Designing a minibinder against an RcnB family protein

The target was an RcnB family protein from Phenylobacterium sp., possibly a single domain of it: APQHWQAGRSPTVFQSQARFHAGGYRPPQGYYARSWGYGQFLPRTWFARNYWLSDFLDFGLPYPPPGFTWVRVGPDALMIDQYSGRIVQVVRGIFW

The starting design was an 87-residue helical minibinder: MSEKEKLIEKFARVFAKIDVSKPGQKEELAKKQKEAVAIIEKAAKEGKLTKEEMYEVYADLYASVFKALGFKPNEAENSEYEKYKNQ

Structure prediction before any mutation:
């Protein structure tokens, strides 16, 4: 299994300074409201390719490193390990 | 100093100089961030960083990048993460 992202003392959860309207978002089947945080694993259906934010630059988000991707979950953007779903960075409140 | 510590200090200095309020600086940040990632990947491929060390350098790099972009850490949530790590 791949080794886990280890933040040490570095912050991993950030607030967005701006909010964006990105229409067409439909939460996955079986969605229930909860806050997803650092170190948790998204269910597989929640990081299916159609939830990936390929346009992350439009929202001011930095490039993810190899093996990681940005996904939207409700109002938040999460950087995740694209294979396991493990959350390594969180930007709160970036979407309306 | 270890390779990990050298890279962390280098990237902290690089991104502390970036002021995205100035013309061209967002593009400069993106360029420097891509260069930093390439340096980290090369060091890992050459065996100068273990995989655990590589991920620690990534975490510090991205904290520096987010700070340079003007994102503010969520103090409460980051503090809660630290509490769980120590229990």
């Amino acid at each position: 299994a791949p080794q886990h992202w280890q933040a040490g003392r570095s912050p991993t959860v950030f607030q967005s300074q701006a909010r964006f309207h990105a229409g067409g978002y439909r939460p996955p089947q079986g969605y229930y409201a909860r806050s997803w945080g650092y170190g948790q694993f998204l269910p597989r259906t929640w990081f299916a390719r159609n939830y990936w934010l390929s346009d992350f630059l439009d929202f001011g988000l930095p490039y993810p490193p190899p093996g990681f991707t940005w996904v939207r979950v409700g109002p938040d953007a999460l950087m995740i390990d694209q294979y396991s779903g493990r959350i390594v960075q969180v930007v709160r409140g970036i979407f309306w | 100093m270890s390779e990990k510590e050298k890279l962390i200090e280098k990237f902290a200095r690089v991104f502390a100089k970036i002021d995205v309020s100035k013309p061209g600086q967002k593009e400069e940040l993106a360029k420097k961030q891509k260069e930093a990632v390439a340096i980290i990947e090369k060091a890992a491929k050459e065996g100068k960083l273990t995989k655990e060390e590589m991920y620690e350098v990534y975490a510090d790099l991205y904290a520096s990048v987010f700070k340079a972009l003007g994102f503010k850490p969520n103090e409460a949530e980051n503090s809660e993460y630290e509490k769980y790590k120590n229990q």

The site combined a strand face of the target, including Phe14, Met79, Gln89 and Val91, with a proline-rich loop running from Pro62 to Pro66. The binder laid its third helix across this surface, with the second and fourth helices at either side, and the loop after the third helix paired backbones with target Val13 and Gln15. Each candidate mutated the incumbent, the best design so far. All structures and outcomes here were computed, and binding was never measured.

The first candidate carried Y62R, F66L and L69V, all in the third helix, and scored level with the incumbent. Arg62 gave up the tyrosine's hydrogen bond to the backbone of target Tyr63 but made one to target Gln89. Leu66 kept target Phe14, Pro62 and Gln89 while losing Trp70 and Val91, and Val69 moved from target Pro62 to Gly60. Together, these changes were tolerated.

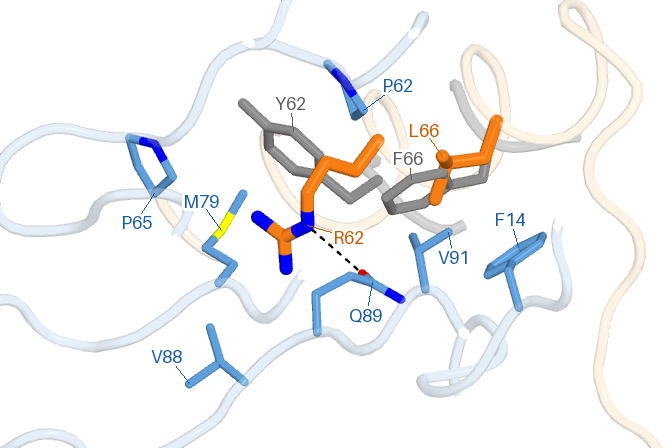
Y62R and F66L near target Phe14, Pro62, Met79 and Gln89, with old side chains in gray, new ones in orange and target residues in blue. In every panel, a dashed line is a polar contact in that particular model; some don't hold up in repeat predictions, and the text doesn't count them.

With Y58S, also in the third helix, the modelled interface deteriorated sharply. The tyrosine had rested against target Trp5 and Pro65, whereas serine made no lasting contact. A small polar side chain probably left these nonpolar surfaces poorly covered.

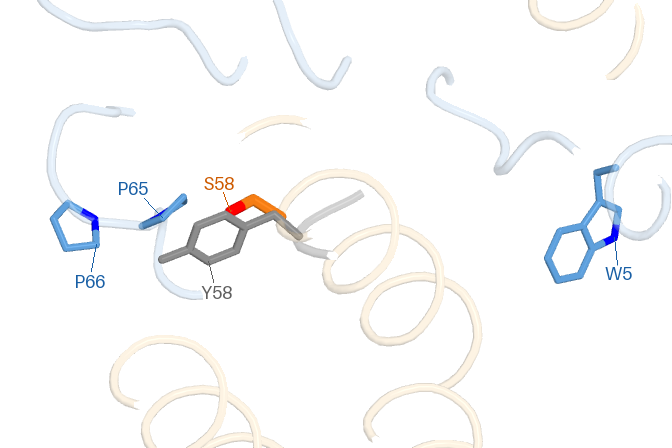
Y58S beside target Trp5, Pro65 and Pro66.

Next door, A59F scored far below the incumbent. The alanine had touched target Trp5 and Ala7, while the phenylalanine met target Tyr38 and Val88 instead. Binder Asn74 also lost its hydrogen bond to target Gln15. The new partners suited an aromatic ring chemically, so its bulk was the likelier problem.

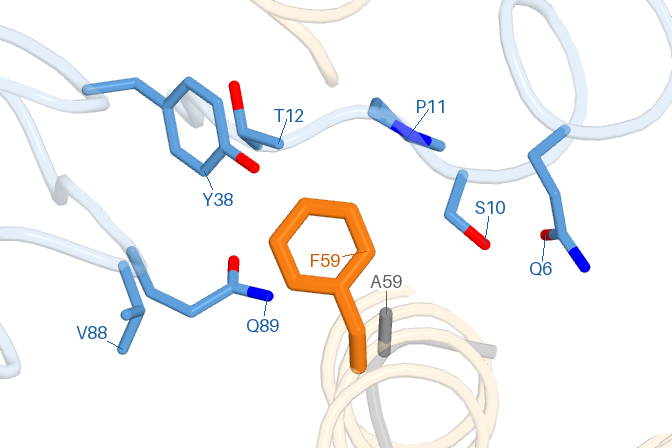
A59F among target Ser10, Pro11, Tyr38 and Val88.

Combining E41L, Y62E and N78I left predicted affinity about unchanged. Leu41, in the second helix, lost touch with target Pro66, and Glu62 retained only target Pro62. In the fourth helix, Ile78 could not repeat the asparagine's hydrogen bonds to the backbone of target Thr12 and Val13, but lay against Pro11 and Val13. The binder repositioned, and new contacts from its Gln33 to target Leu57, Leu61 and Pro62 may have compensated.

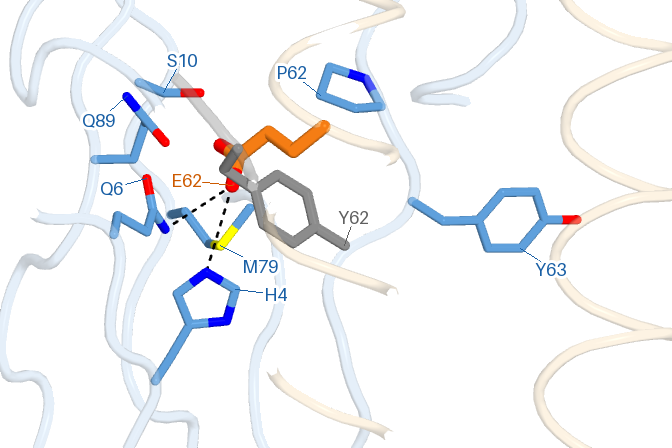
Y62E near target Pro62, Tyr63, Met79 and Gln89.

K51L, F66M and F71A together also made little difference to the score. Binder Lys51 had only grazed target Gln3, and leucine found no partner. Met66 held on to target Phe14 and Val91, while Ala71, in the loop, kept just Phe14. The binder settled into a different position and apparently coped with less aromatic coverage of this patch.

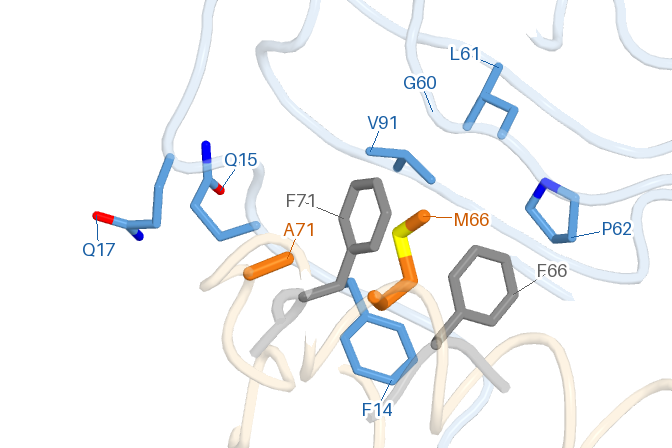
F66M and F71A near target Phe14, Pro62 and Val91.

A candidate with K51F, F66P and K72L was expected to reduce affinity greatly. Phe51 reached target Ala1 and His4, and Leu72 preserved the backbone pairing with target Gln15 while adding contact with Gln17. Binder Pro66, however, touched only target Phe14. Proline lacks the amide hydrogen that a helix needs, making it the main suspect, though it was never tried alone.

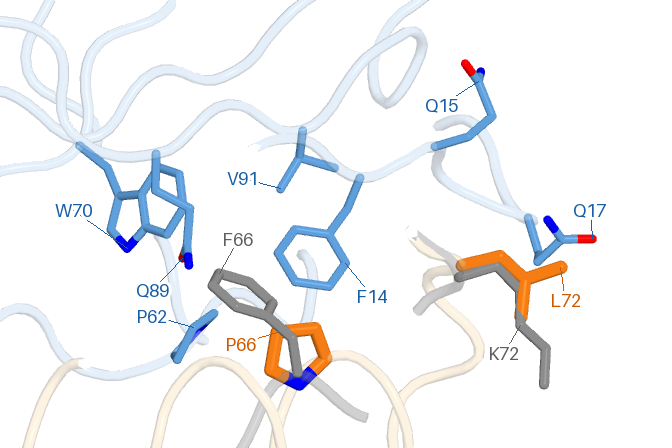
F66P and K72L near target Phe14, Gln15, Gln17 and Pro62.

K51A on its own scored much the same as the incumbent. Alanine dropped the lysine's faint contact with target Gln3, suggesting that this position contributed little in the starting arrangement.

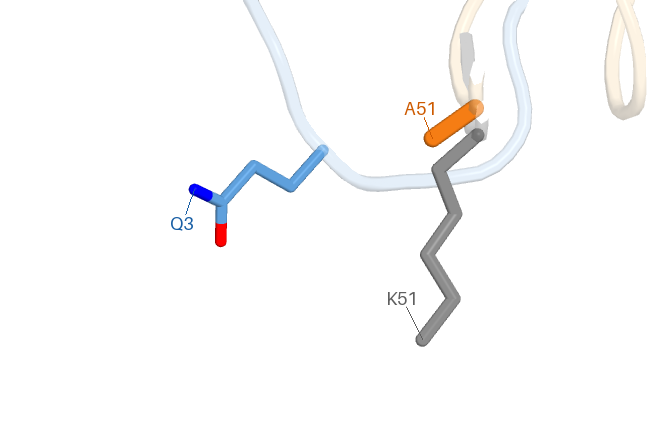
K51A beside target Gln3.

The modelled interface deteriorated with E41D, Y58H and L69R. Asp41 fell short of target Pro66, and His58 kept target Pro65 but lost Trp5. Arg69 exchanged nonpolar contact with target Pro62 for a hydrogen bond to the backbone of Gly60. Each mutation gave up some packing, so the loss could not be assigned to any one.

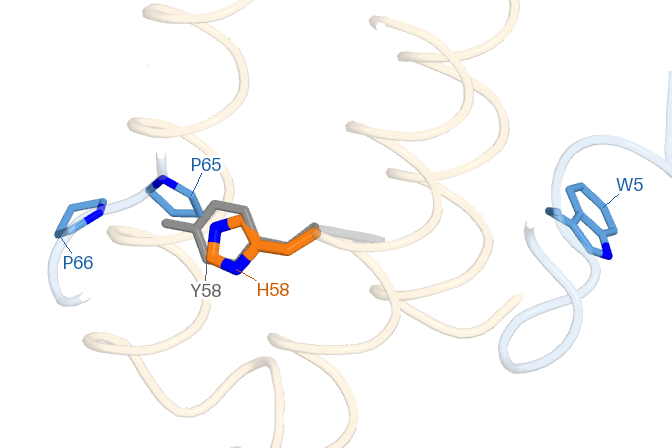
Y58H beside target Trp5, Pro65 and Pro66.

Y58V was expected to enhance affinity, and it became the incumbent. Valine left the tyrosine's partners, target Trp5 and Pro65, for target Phe68, and the binder reseated itself. Binder Met54 also reached Phe68, binder Val37 moved to target Pro65, and binder Lys51 formed a salt bridge with target Asp81. A compact hydrophobic side chain seemed to allow a fit that the larger rings did not, while supplying a nonpolar surface that serine lacked.

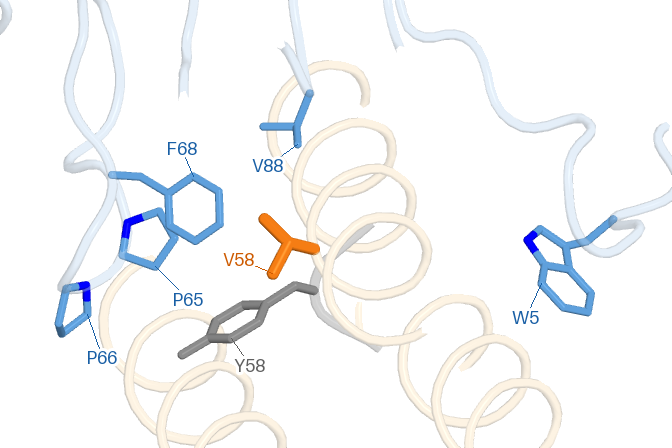
Y58V among target Trp5, Pro65, Phe68 and Val88.

Built on this valine design, V58F, Y62I and Y84F scored below it. Phe58 turned from target Phe68 to Pro65 and Pro66, Ile62 lost the hydrogen bond to the backbone of target Tyr63, and Phe84, in the fourth helix, gained contact with target Tyr38. The binder moved again, breaking its salt bridges to target Asp81 and Arg86. Restoring a ring at position 58 may have undone the new fit, although the other mutations could have contributed.

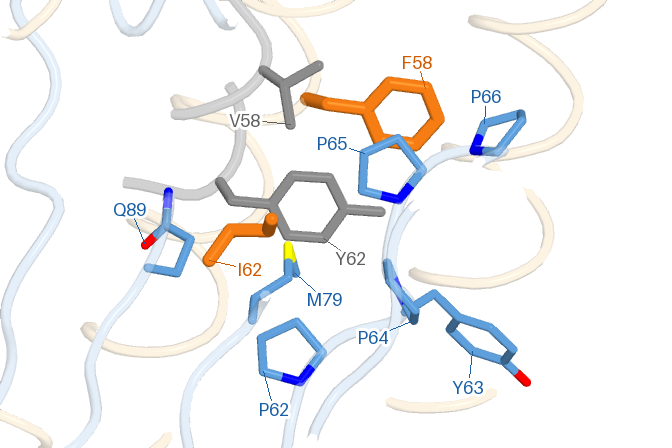
Y62I and V58F near target Pro62, Tyr63, Pro65, Pro66 and Met79.

A59E brought a large drop in predicted affinity. In the reseated binder, the alanine had nestled against target Tyr38 and Val88. Glutamate lost Val88 but gained a salt bridge to target Arg9 and a hydrogen bond to Tyr38. Further along the helix, binder Ala63 and Lys67 came away from target Phe14. As with phenylalanine, a larger side chain here probably disturbed the helix's seating, whatever contacts it added.

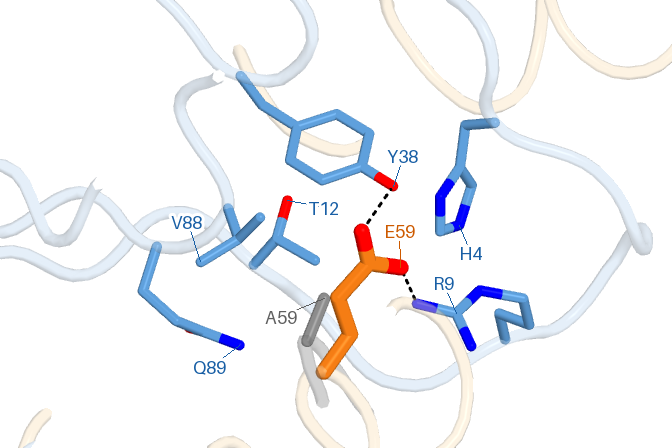
A59E among target Arg9, Thr12, Tyr38 and Val88.

There was no appreciable change in score with K51Y, D60H and K67M. Tyr51 replaced the salt bridge to target Asp81 with a hydrogen bond, His60 engaged target Ser10 as the aspartate had, and Met67 kept target Phe14 but not Pro11. Binder Tyr55 traded its hydrogen bonds to target Asp81 and Ser84 for others to the backbone of Gly39 and Ile87. Polar partners were largely exchanged, which may explain the even result.

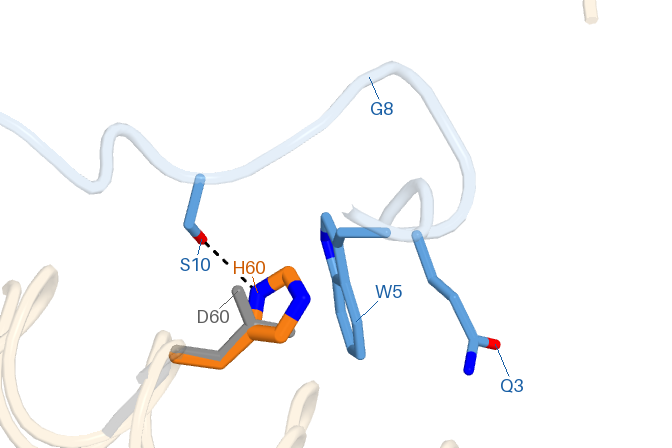
D60H near target Trp5, Gly8 and Ser10.

D60V, F71L and Y84E likewise left the modelled interface about as good as before. Val60 still touched target Ser10, though without the hydrogen bond, and Leu71 met target Phe14 and Gln17 just as the phenylalanine had. Glu84 lost only a glancing contact with target Gln40. Neither that hydrogen bond nor the ring at position 71 appeared essential.

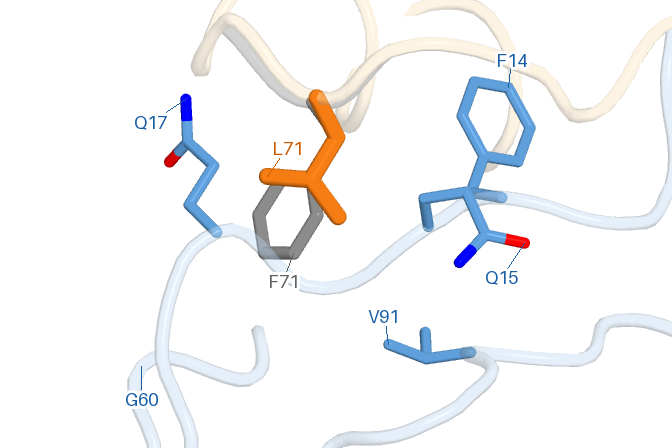
F71L near target Phe14, Gln15, Gln17 and Val91.

The combination of Q33Y, V65W and Q87H scored far below the incumbent. Tyr33 maintained the hydrogen bond to the backbone of target Tyr63, Trp65 took the valine's place against target Pro62, and the terminal His87 lost a hydrogen bond to target Arg34. Binder Leu69 parted from target Pro62, and binder Gly70 from target Gln17. The big rings may have crowded the proline-rich loop, but the contacts did not fully explain so large a fall.

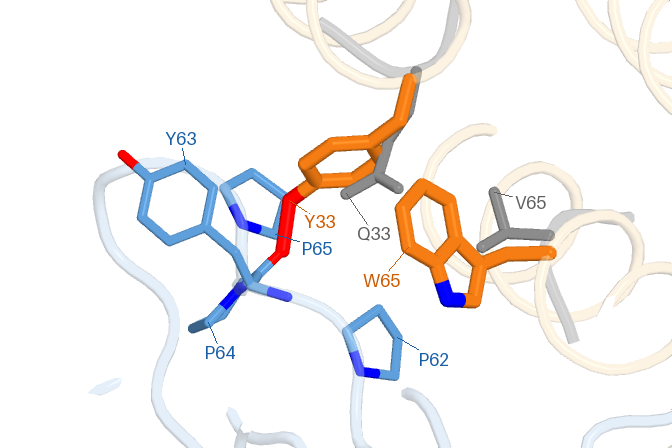
Q33Y and V65W beside target Pro62, Tyr63, Pro64 and Pro65.

With I8Y, F66L and N74L, predicted affinity held steady. Tyr8 brought the first helix into contact with target Arg9, and Leu66 retained the phenylalanine's partners apart from target Trp70. Leu74 kept the backbone pairing with target Val13, which needs no particular side chain, and spread onto Phe14, Gln15 and Arg92. The added contacts brought no net benefit.

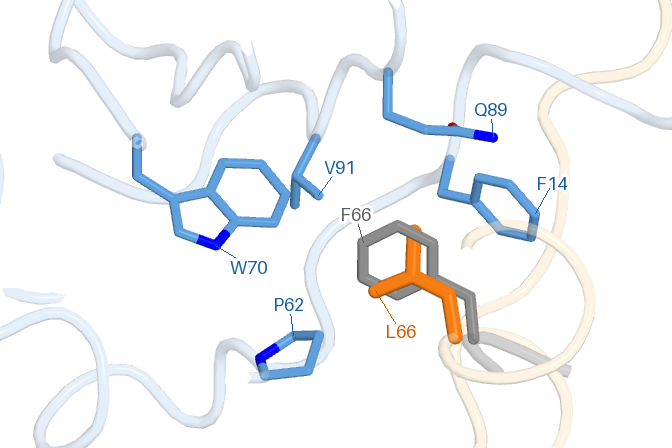
F66L among target Phe14, Pro62, Trp70, Gln89 and Val91.

Y55M, in the third helix, was expected to reduce affinity. Methionine still touched target Phe68, Arg86 and Val88, but could not supply the tyrosine's hydrogen bonds to Asp81 and Ser84. The salt bridge from binder Lys51 to target Asp81 went too. This partly polar patch seemed to prefer a ring tipped with a hydroxyl to a purely nonpolar chain.

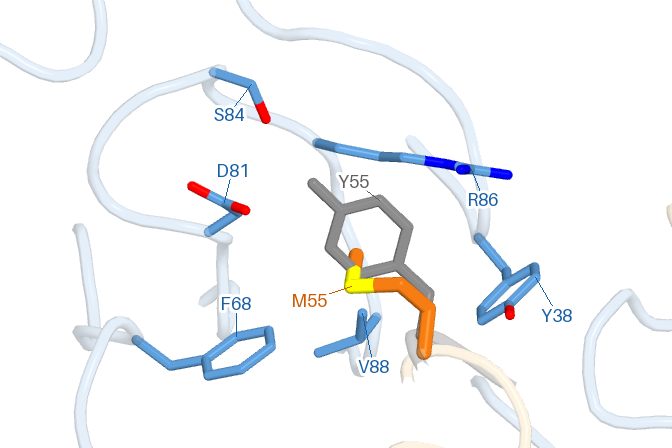
Y55M among target Phe68, Asp81, Ser84, Arg86 and Val88.

Tried alone, Y84E scored on a par with the incumbent. The tyrosine had only brushed target Gln40 and glutamate made no regular contact, so there was evidently little to lose.

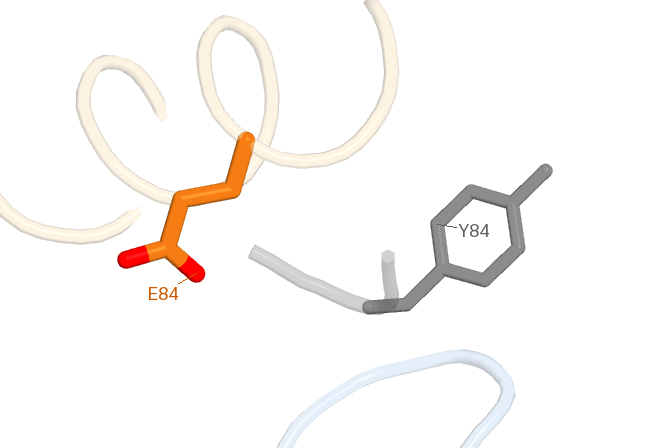
Y84E, with the old binder laid onto the new pose and no target residue close enough to draw.

E77S, in the fourth helix, had essentially no effect on predicted affinity. Serine stayed against target Val13 and replaced the salt bridge to target Arg92 with a hydrogen bond, so the negative charge appeared dispensable.

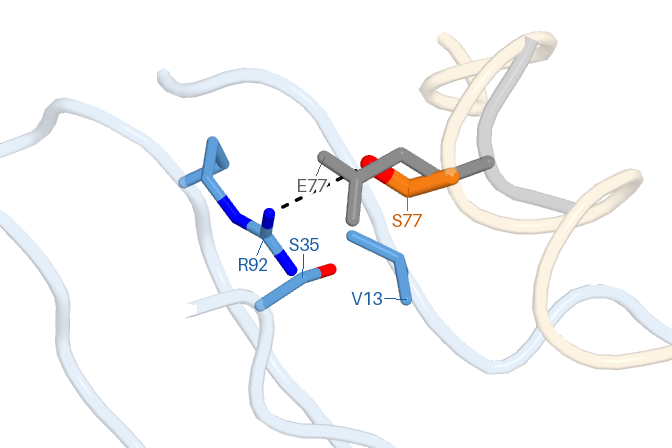
E77S near target Val13, Ser35 and Arg92.

The modelled interface improved with M54R, A63G and N78S, and all three were carried forward. Arg54 kept the methionine's contact with target Phe68 and added a hydrogen bond to the backbone of target Pro66. Gly63 only skimmed target Pro11 and Phe14, where alanine had made firm contact. Ser78 preserved the hydrogen bonds to the backbone of target Thr12 and Val13 with a shorter side chain. Binder Tyr81 now reached target Val13 and Trp36, although the salt bridge to target Asp81 was lost. The smaller residues may have let the fourth helix draw closer, but no mutation could be credited individually.

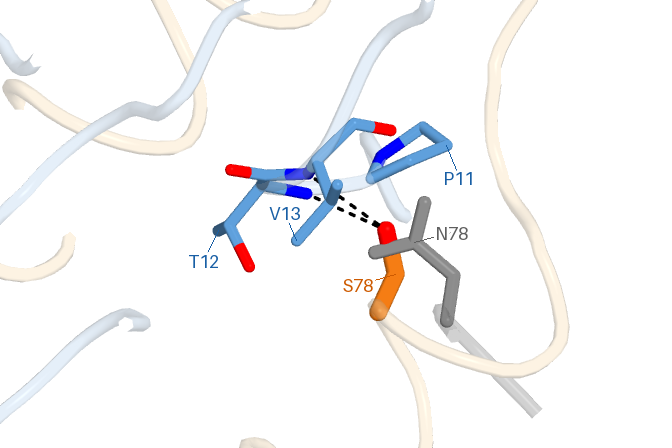
N78S beside target Pro11, Thr12 and Val13.

That candidate was the best overall. Carrying M54R, Y58V, A63G and N78S, it scored far above the start and had a confidently predicted interface: MSEKEKLIEKFARVFAKIDVSKPGQKEELAKKQKEAVAIIEKAAKEGKLTKEERYEVVADLYGSVFKALGFKPNEAESSEYEKYKNQ

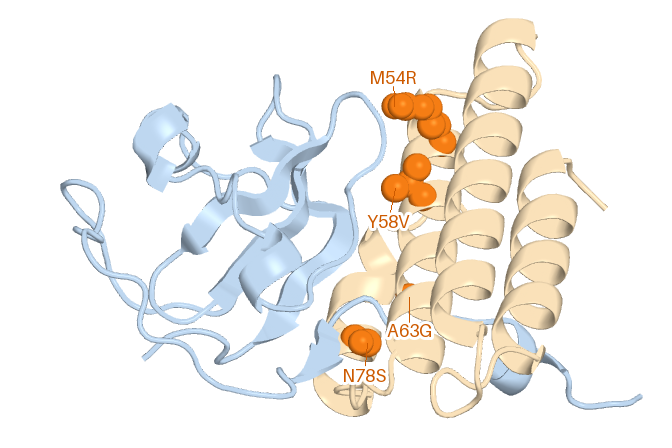
The final complex, with the target in pale blue, the binder in pale orange and the side chains that differ from the start as orange spheres.

For this target, the predictions favored a closely seated third helix. Binder position 58 did best with a compact hydrophobe, valine, against target Phe68, and position 59 with alanine against target Tyr38 and Val88. Position 55 preferred tyrosine, which covered target Phe68 and Val88 while hydrogen bonding to Asp81. Arginine at 54, glycine at 63 and serine at 78 were favored as a set.

Binder Tyr62 and Phe66 made broad contact with the target's proline-rich loop and strand face, yet both were replaceable in combination with other mutations, with leucine or methionine serving at 66. The backbone pairing of binder positions 72 and 74 with target Gln15 and Val13 persisted through side-chain changes, and positions 51, 60, 71, 77 and 84 offered latitude.

The predictions argued against serine at 58, bulk or charge at 59, and methionine at 55. Less certainly, because these came in groups, they disfavored histidine or phenylalanine at 58, proline at 66, and large rings at 33 and 65 together. Shape appeared to matter most, and a side chain that added contacts could still lower predicted affinity.